# A minibinder against a Loktanella acetyltransferase

Our target is a GNAT family acetyltransferase from Loktanella.

Target sequence: MTPCIRPYDVADAGALASIFYRAVRIGAAGHYTPVQLADWAPEVRSAEAYADRLAGLDTWVARVDGVPAGFLSLSDGHHIDLLFVDPAQIGRGLAFALYRHLLAELTGRPVARLTVEASAQSRTFFRRQGWNETGQRTRGTGAAAIVTTLMAYDLPPPGG

Starting binder: MSRRERRRRKLRAQQQEVRSLKRMLEEIEAALKRQGQNPEKDPEYRRLVREQRRLKKREKKFSPKLMRQLKKLRRQIRNLASELHPQV

Here is the predicted structure of the unmutated complex.
């Protein structure tokens, strides 16, 4: 089935919390140690807690057969803050579909550059979309610390 | 909808924002402890908690200025959370 992408509604928050948890614990397991994964996603967050996390962001949800299967959040008009796909739905191009949807939503907005702080897993996705690496950061401490890659993409100037 | 009902709805949204920020800070506290840190010794965490408490004292009267301050605080809390682990 072709994914349907719509704006986030607060009723989605529980499903998105579950997708985040599975994407980290299952989907990223090839990139990180169990200690790193458990610190990043220690448990499935409540719908209320995840709604708190998403408040104030522009978030879109990809659905497969009416069921949420991935989401992307934009903060401050330019920063991709969240991008997660249910590992059970891998191979359907959902991350690409969400990214293309974001680009379409940005048409006419005064944004010249997108940014992201990518995990090891998502770094490859953004490189394939033509994003440039601009630096690195270490998040967390001790055995749970994770190195992230700062990336940016310059948008074409608006026509006209 | 009456002017009075619109004002009450805005006030409830403002108070919900205050509670939402408190819950986010509680999650950050838990994350700091999980990483072996003492939240009471983390200067940025302490500053954000103090600011949330300061804004909470003004929560009973709706103010667009207060809502702007709450949204700014939300961004700062989100930035601190992102320093603990990646989000993408």
């Amino acid at each position: 089935m072709t994914p349907c992408i719509r704006p986030y509604d607060v009723a989605d928050a529980g499903a998105l919390a579950s997708i985040f948890y599975r994407a980290v614990r299952i989907g990223a397991a090839g990139h990180y140690t169990p200690v790193q994964l458990a610190d990043w996603a220690p448990e499935v967050r409540s719908a209320e807690a995840y709604a708190d996390r998403l408040a104030g962001l522009d978030t879109w949800v990809a659905r497969v057969d009416g069921v949420p299967a991935g989401f992307l959040s934009l903060s401050d008009g330019h920063h991709i803050d969240l991008l997660f796909v249910d590992p059970a739905q891998i191979g359907r191009g959902l991350a690409f579909a969400l990214y293309r949807h974001l680009l379409a939503e940005l048409t006419g907005r005064p944004v010249a550059r997108l940014t992201v702080e990518a995990s090891a897993q998502s770094r490859t996705f953004f490189r394939r979309q033509g994003w440039n690496e601009t630096g690195q950061r270490t998040r967390g401490t001790g055995a749970a610390a994770i190195v992230t890659t700062l990336m940016a993409y310059d948008l074409p100037p608006p026509g006209g | 909808m009456s002017r009075r009902e619109r004002r009450r709805r805005k006030l409830r949204a403002q108070q919900q924002e205050v509670r939402s920020l408190k819950r986010m800070l509680e999650e950050i506290e838990a994350a700091l402890k999980r990483q072996g840190q003492n939240p009471e010794k983390d200067p940025e965490y302490r500053r954000l908690v103090r600011e949330q408490r300061r804004l909470k004292k003004r929560e009973k009267k709706f103010s667009p200025k207060l809502m702007r301050q709450l949204k700014k605080l939300r961004r700062q809390i989100r930035n601190l959370a992102s320093e603990l682990h990646p989000q993408v």

Every structure and outcome we discuss comes from a model's prediction, and none from an experiment.

## Helices 1 and 3 and the tail proline

We begin with M24->Y, in the binder's helix 1, and it underperforms the reference, our starting design, in silico. M24 rests against target D52, whereas with tyrosine the model cannot place the binder reliably. A rigid ring may fit poorly where a flexible chain can adapt. We keep methionine.

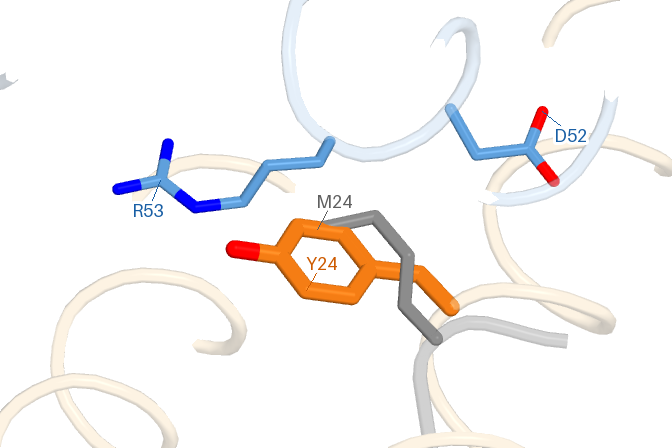
M24->Y beside target D52 and R53, with the old side chain in gray, the new one in orange and target residues in blue. Only one of the repeated predictions is pictured each time, with dashes for its possible hydrogen bonds; the text goes by what most predictions agree on, which may be fewer bonds.

Next comes R78->Q, in helix 3, which is inferior by the score. R78 sits near target R53, so you might expect removing a like charge to help. But it also lies against R53 and L57, and glutamine leaves the binder's placement uncertain. Perhaps arginine's long chain is worth the repulsion, and it stays.

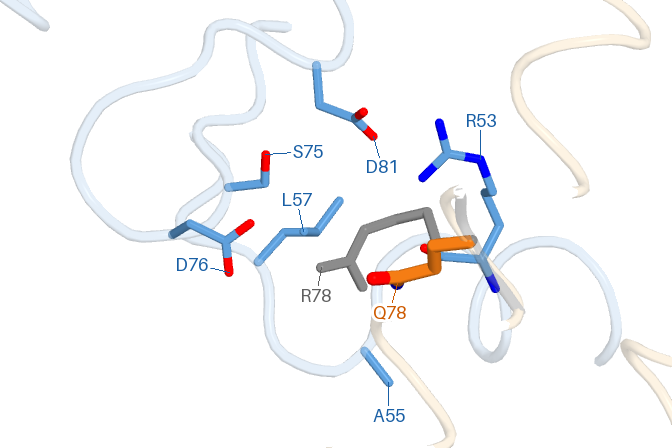
R78->Q laid onto the reference pose, near target R53, L57 and D76.

With P86->A, in the binder's C-terminal tail, the modelled interaction gets weaker. The proline nestles against target W40, I146 and T148, and its backbone hydrogen-bonds to W40. The alanine variant has no dependable pose, plausibly because it offers less nonpolar surface and a floppier backbone. Proline remains.

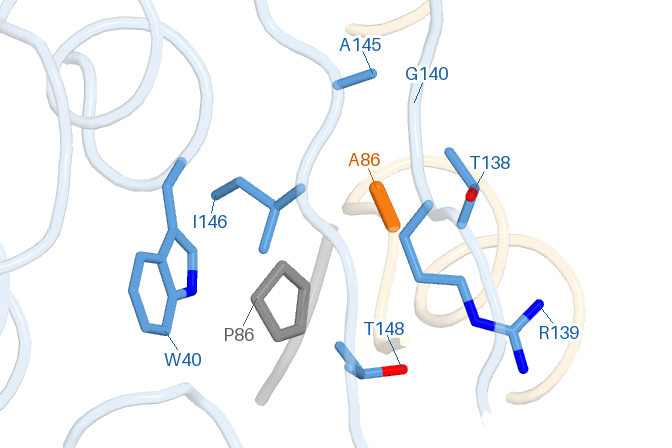
P86->A overlaid on the reference pose, among target W40, I146 and T148.

Back in helix 3, R74->N underperforms in silico. R74 hydrogen-bonds to the backbone of target D52 and leans on A55. Asparagine can donate hydrogen bonds too, but it may be too short here, and the model loses confidence in the arrangement. We set it aside.

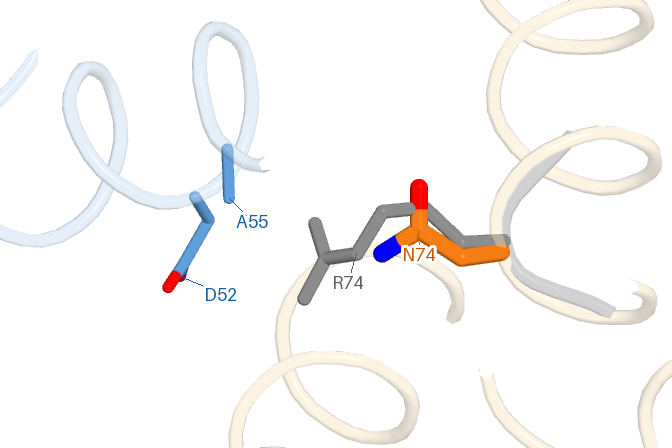
R74->N superimposed on the reference pose, with target D52 and A55.

The pair S20->K + R78->L is inferior by the score. In the reference, S20 in helix 1 hydrogen-bonds to target D52, while R78 covers R53 and L57. The variant has no trustworthy placement, and we cannot divide the blame between its mutations. Neither is kept.

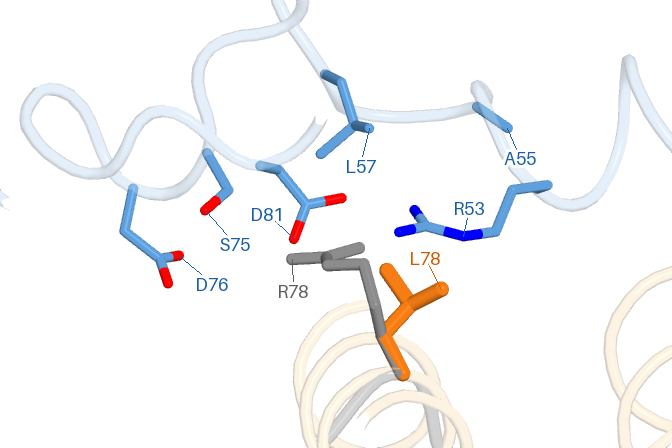
R78->L laid onto the reference pose, near target R53, A55 and L57.

## The acidic surfaces around D52 and D81

Now take N79->H, in helix 3: it outperforms the reference in silico. Neither side chain holds a steady contact with the target, so the contacts do not explain the gain. This design becomes our reference.

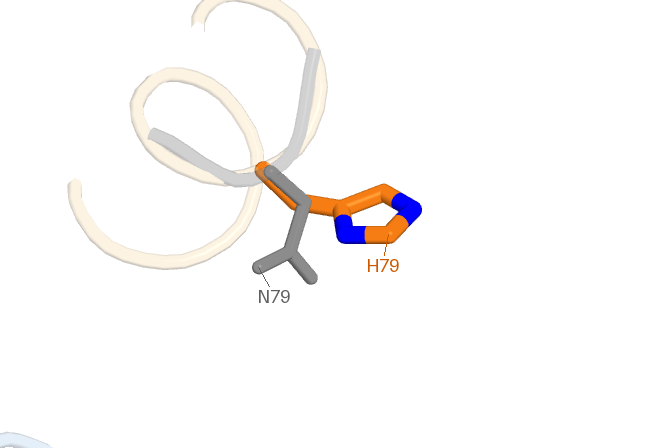
N79->H on the binder, with no target residue near enough to draw.

For R23->K, in helix 1, the modelled interaction gets much weaker. R23 lies along target E48 and forms salt bridges with E48 and D52. Lysine keeps the charge, yet its pose is unresolved. The likely lesson is that arginine's broad, flat guanidinium group spans these carboxylates better than a compact amine can. We retain R23.

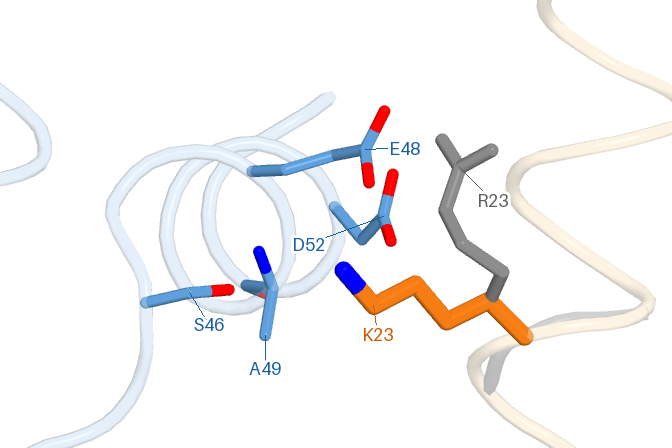
R23->K overlaid on the reference pose, facing target E48 and D52.

Our next step, S82->R near the end of helix 3, is superior by the score. The serine hydrogen-bonds to target R139 through its backbone. Arginine preserves that bond, adds a salt bridge to target D81, and both touches and hydrogen-bonds to the target's H79. Binder R78 also picks up a salt bridge with target D76. A long cation apparently reaches acidic surface that serine cannot, and we carry R82 forward.

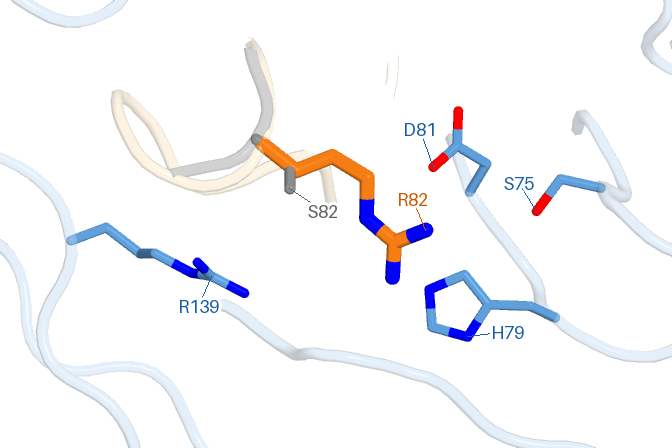
S82->R with target S75, H79, D81 and R139.

R74->E underperforms the new reference by a wide margin in silico. Where arginine engages the backbone of target D52 and touches A55, glutamate yields no reliable complex. It puts a negative charge near an aspartate and cannot donate the hydrogen bond. Together with asparagine, this suggests a need for a long donor, so R74 stays.

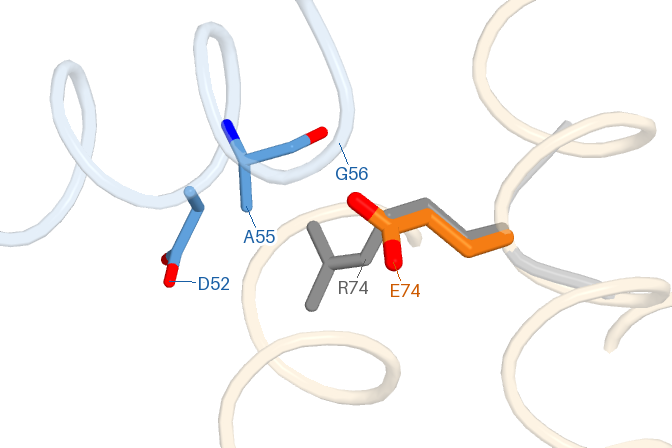
R74->E superimposed on the reference pose, near target D52, A55 and G56.

## The edge near R45

With E27->F + R78->F, in helices 1 and 3, the modelled interaction becomes far weaker. Binder position 27 trades its salt bridge with target R45 for simple packing against it. Position 78 still touches L57 but loses its bridge to D76. Elsewhere, binder E83 gains a backbone hydrogen bond to target R139, and V88 loses one to S122. The lost salt bridges may matter, but this step isolates neither mutation. We drop both.

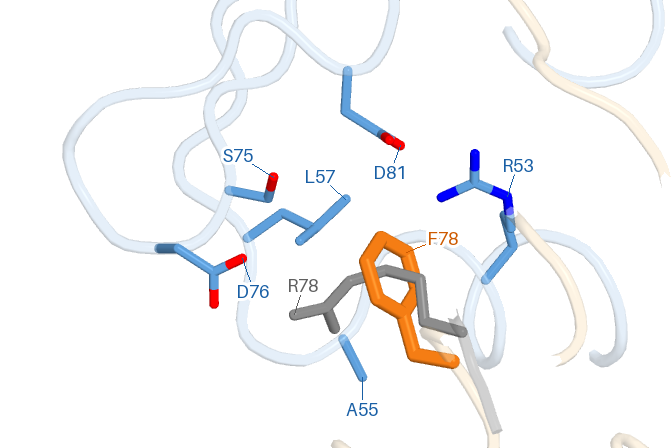
R78->F with target R53, L57 and D76.

E27->L + Q37->R, in helix 1 and the following loop, outperforms the reference in silico. L27 gives up the bridge to target R45 and only grazes A49, while position 37 just brushes T141 before and after. These contacts do not account for the gain, and we cannot credit either mutation alone. We do learn that the R45 bridge is dispensable in this combination. Both mutations join the reference.

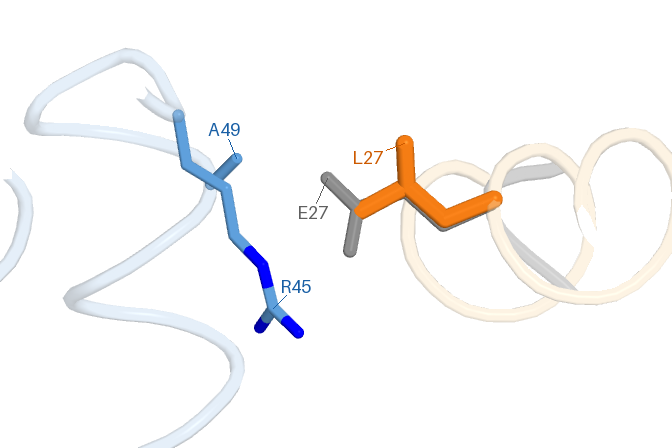
E27->L beside target R45 and A49.

## The tail and helix 1

R75->K + V88->F is about level with the reference by the score. In helix 3, lysine maintains R75's salt bridge with target D76. At the tail's tip, V88 fits against target I80, D81, L82 and V116, with backbone hydrogen bonds to S119 and S122. Phenylalanine abandons all that and merely skims W40. Why this costs so little is not evident from the contacts. The reference is unchanged.

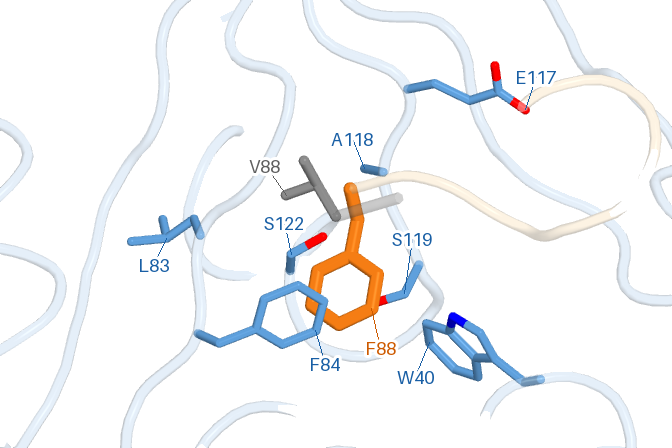
V88->F with target W40, F84, S119 and S122.

H85->L, also in the tail, is greatly inferior by the score. H85 hydrogen-bonds to both the side chain and backbone of target D39, and rests on D39 and W40. Leucine makes only glancing contact with R139. Binder R34 and Q35 also lose their polar links to D39, and L84 its backbone bond to G140, although V88 gains contact with A118. Histidine seems to organize this whole neighbourhood, so we keep it.

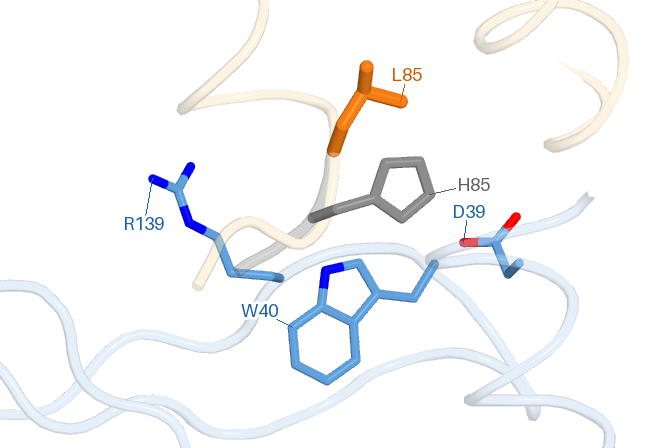
H85->L near target D39, W40 and R139.

Q16->A, in helix 1, leaves the modelled interaction essentially unchanged. Neither residue engages the target consistently, which fits a position outside the interface. Glutamine stays.

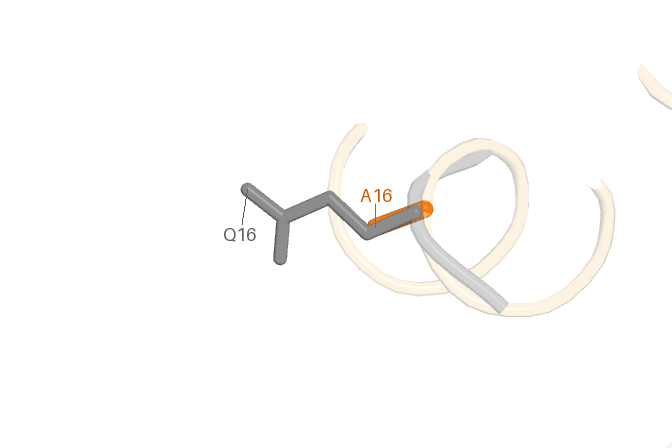
Q16->A on the binder, with no target residue within drawing range.

R23->Q underperforms heavily in silico. Arginine's salt bridges to target E48 and D52 are unavailable to neutral glutamine, and the model settles on no convincing placement. Recall that lysine also fares badly, so shape probably matters as well as charge. R23 is retained.

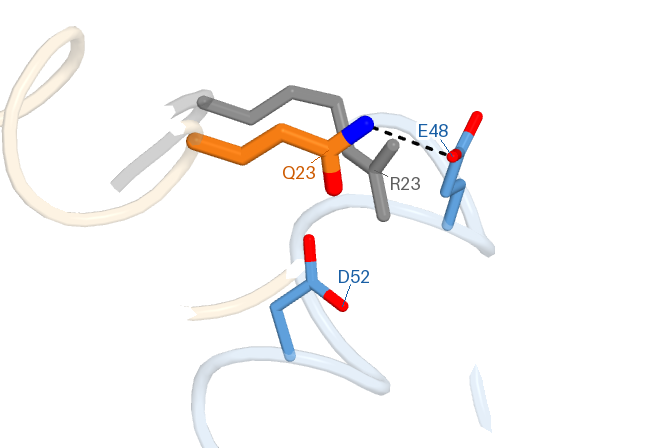
R23->Q facing target E48 and D52.

## The whole interface

The best design carries E27->L + Q37->R + N79->H + S82->R. It is far superior to the start by the score, and its interface is predicted with confidence.

Final binder: MSRRERRRRKLRAQQQEVRSLKRMLELIEAALKRQGRNPEKDPEYRRLVREQRRLKKREKKFSPKLMRQLKKLRRQIRHLARELHPQV

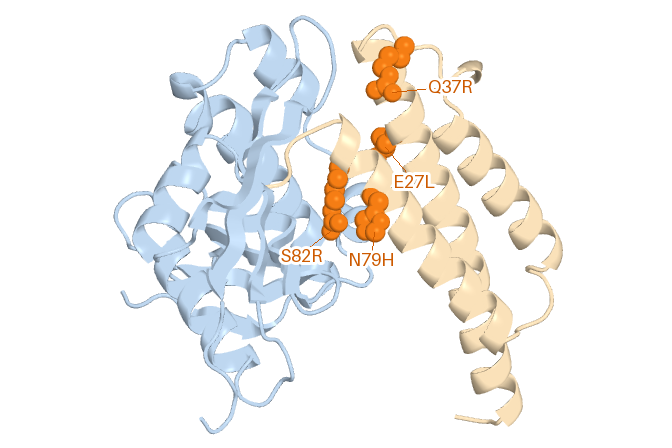
The final complex, with the target in pale blue, the binder in pale orange and the side chains that differ from the start as orange spheres.

So what does this target want? The predictions favor arginines directed at its acidic surface: binder R23 at E48 and D52, R74 at the D52 backbone, and R82 at D81. Around D52 they also favor the flexible M24 over tyrosine, and against L57 the long R78, despite nearby R53.

In the tail, they favor a hydrogen-bonding ring, H85, at target D39, supported by binder R34 and Q35, and proline at 86 against W40, I146 and T148. V88 makes close contacts, though the models do not show it to be essential. Binder H79 and the L27 and R37 pair are favored for reasons the contacts leave open.

The predictions argue against lysine or glutamine at 23, short or acidic residues at 74, glutamine at 78, leucine at 85, alanine at 86, and paired phenylalanines at 27 and 78.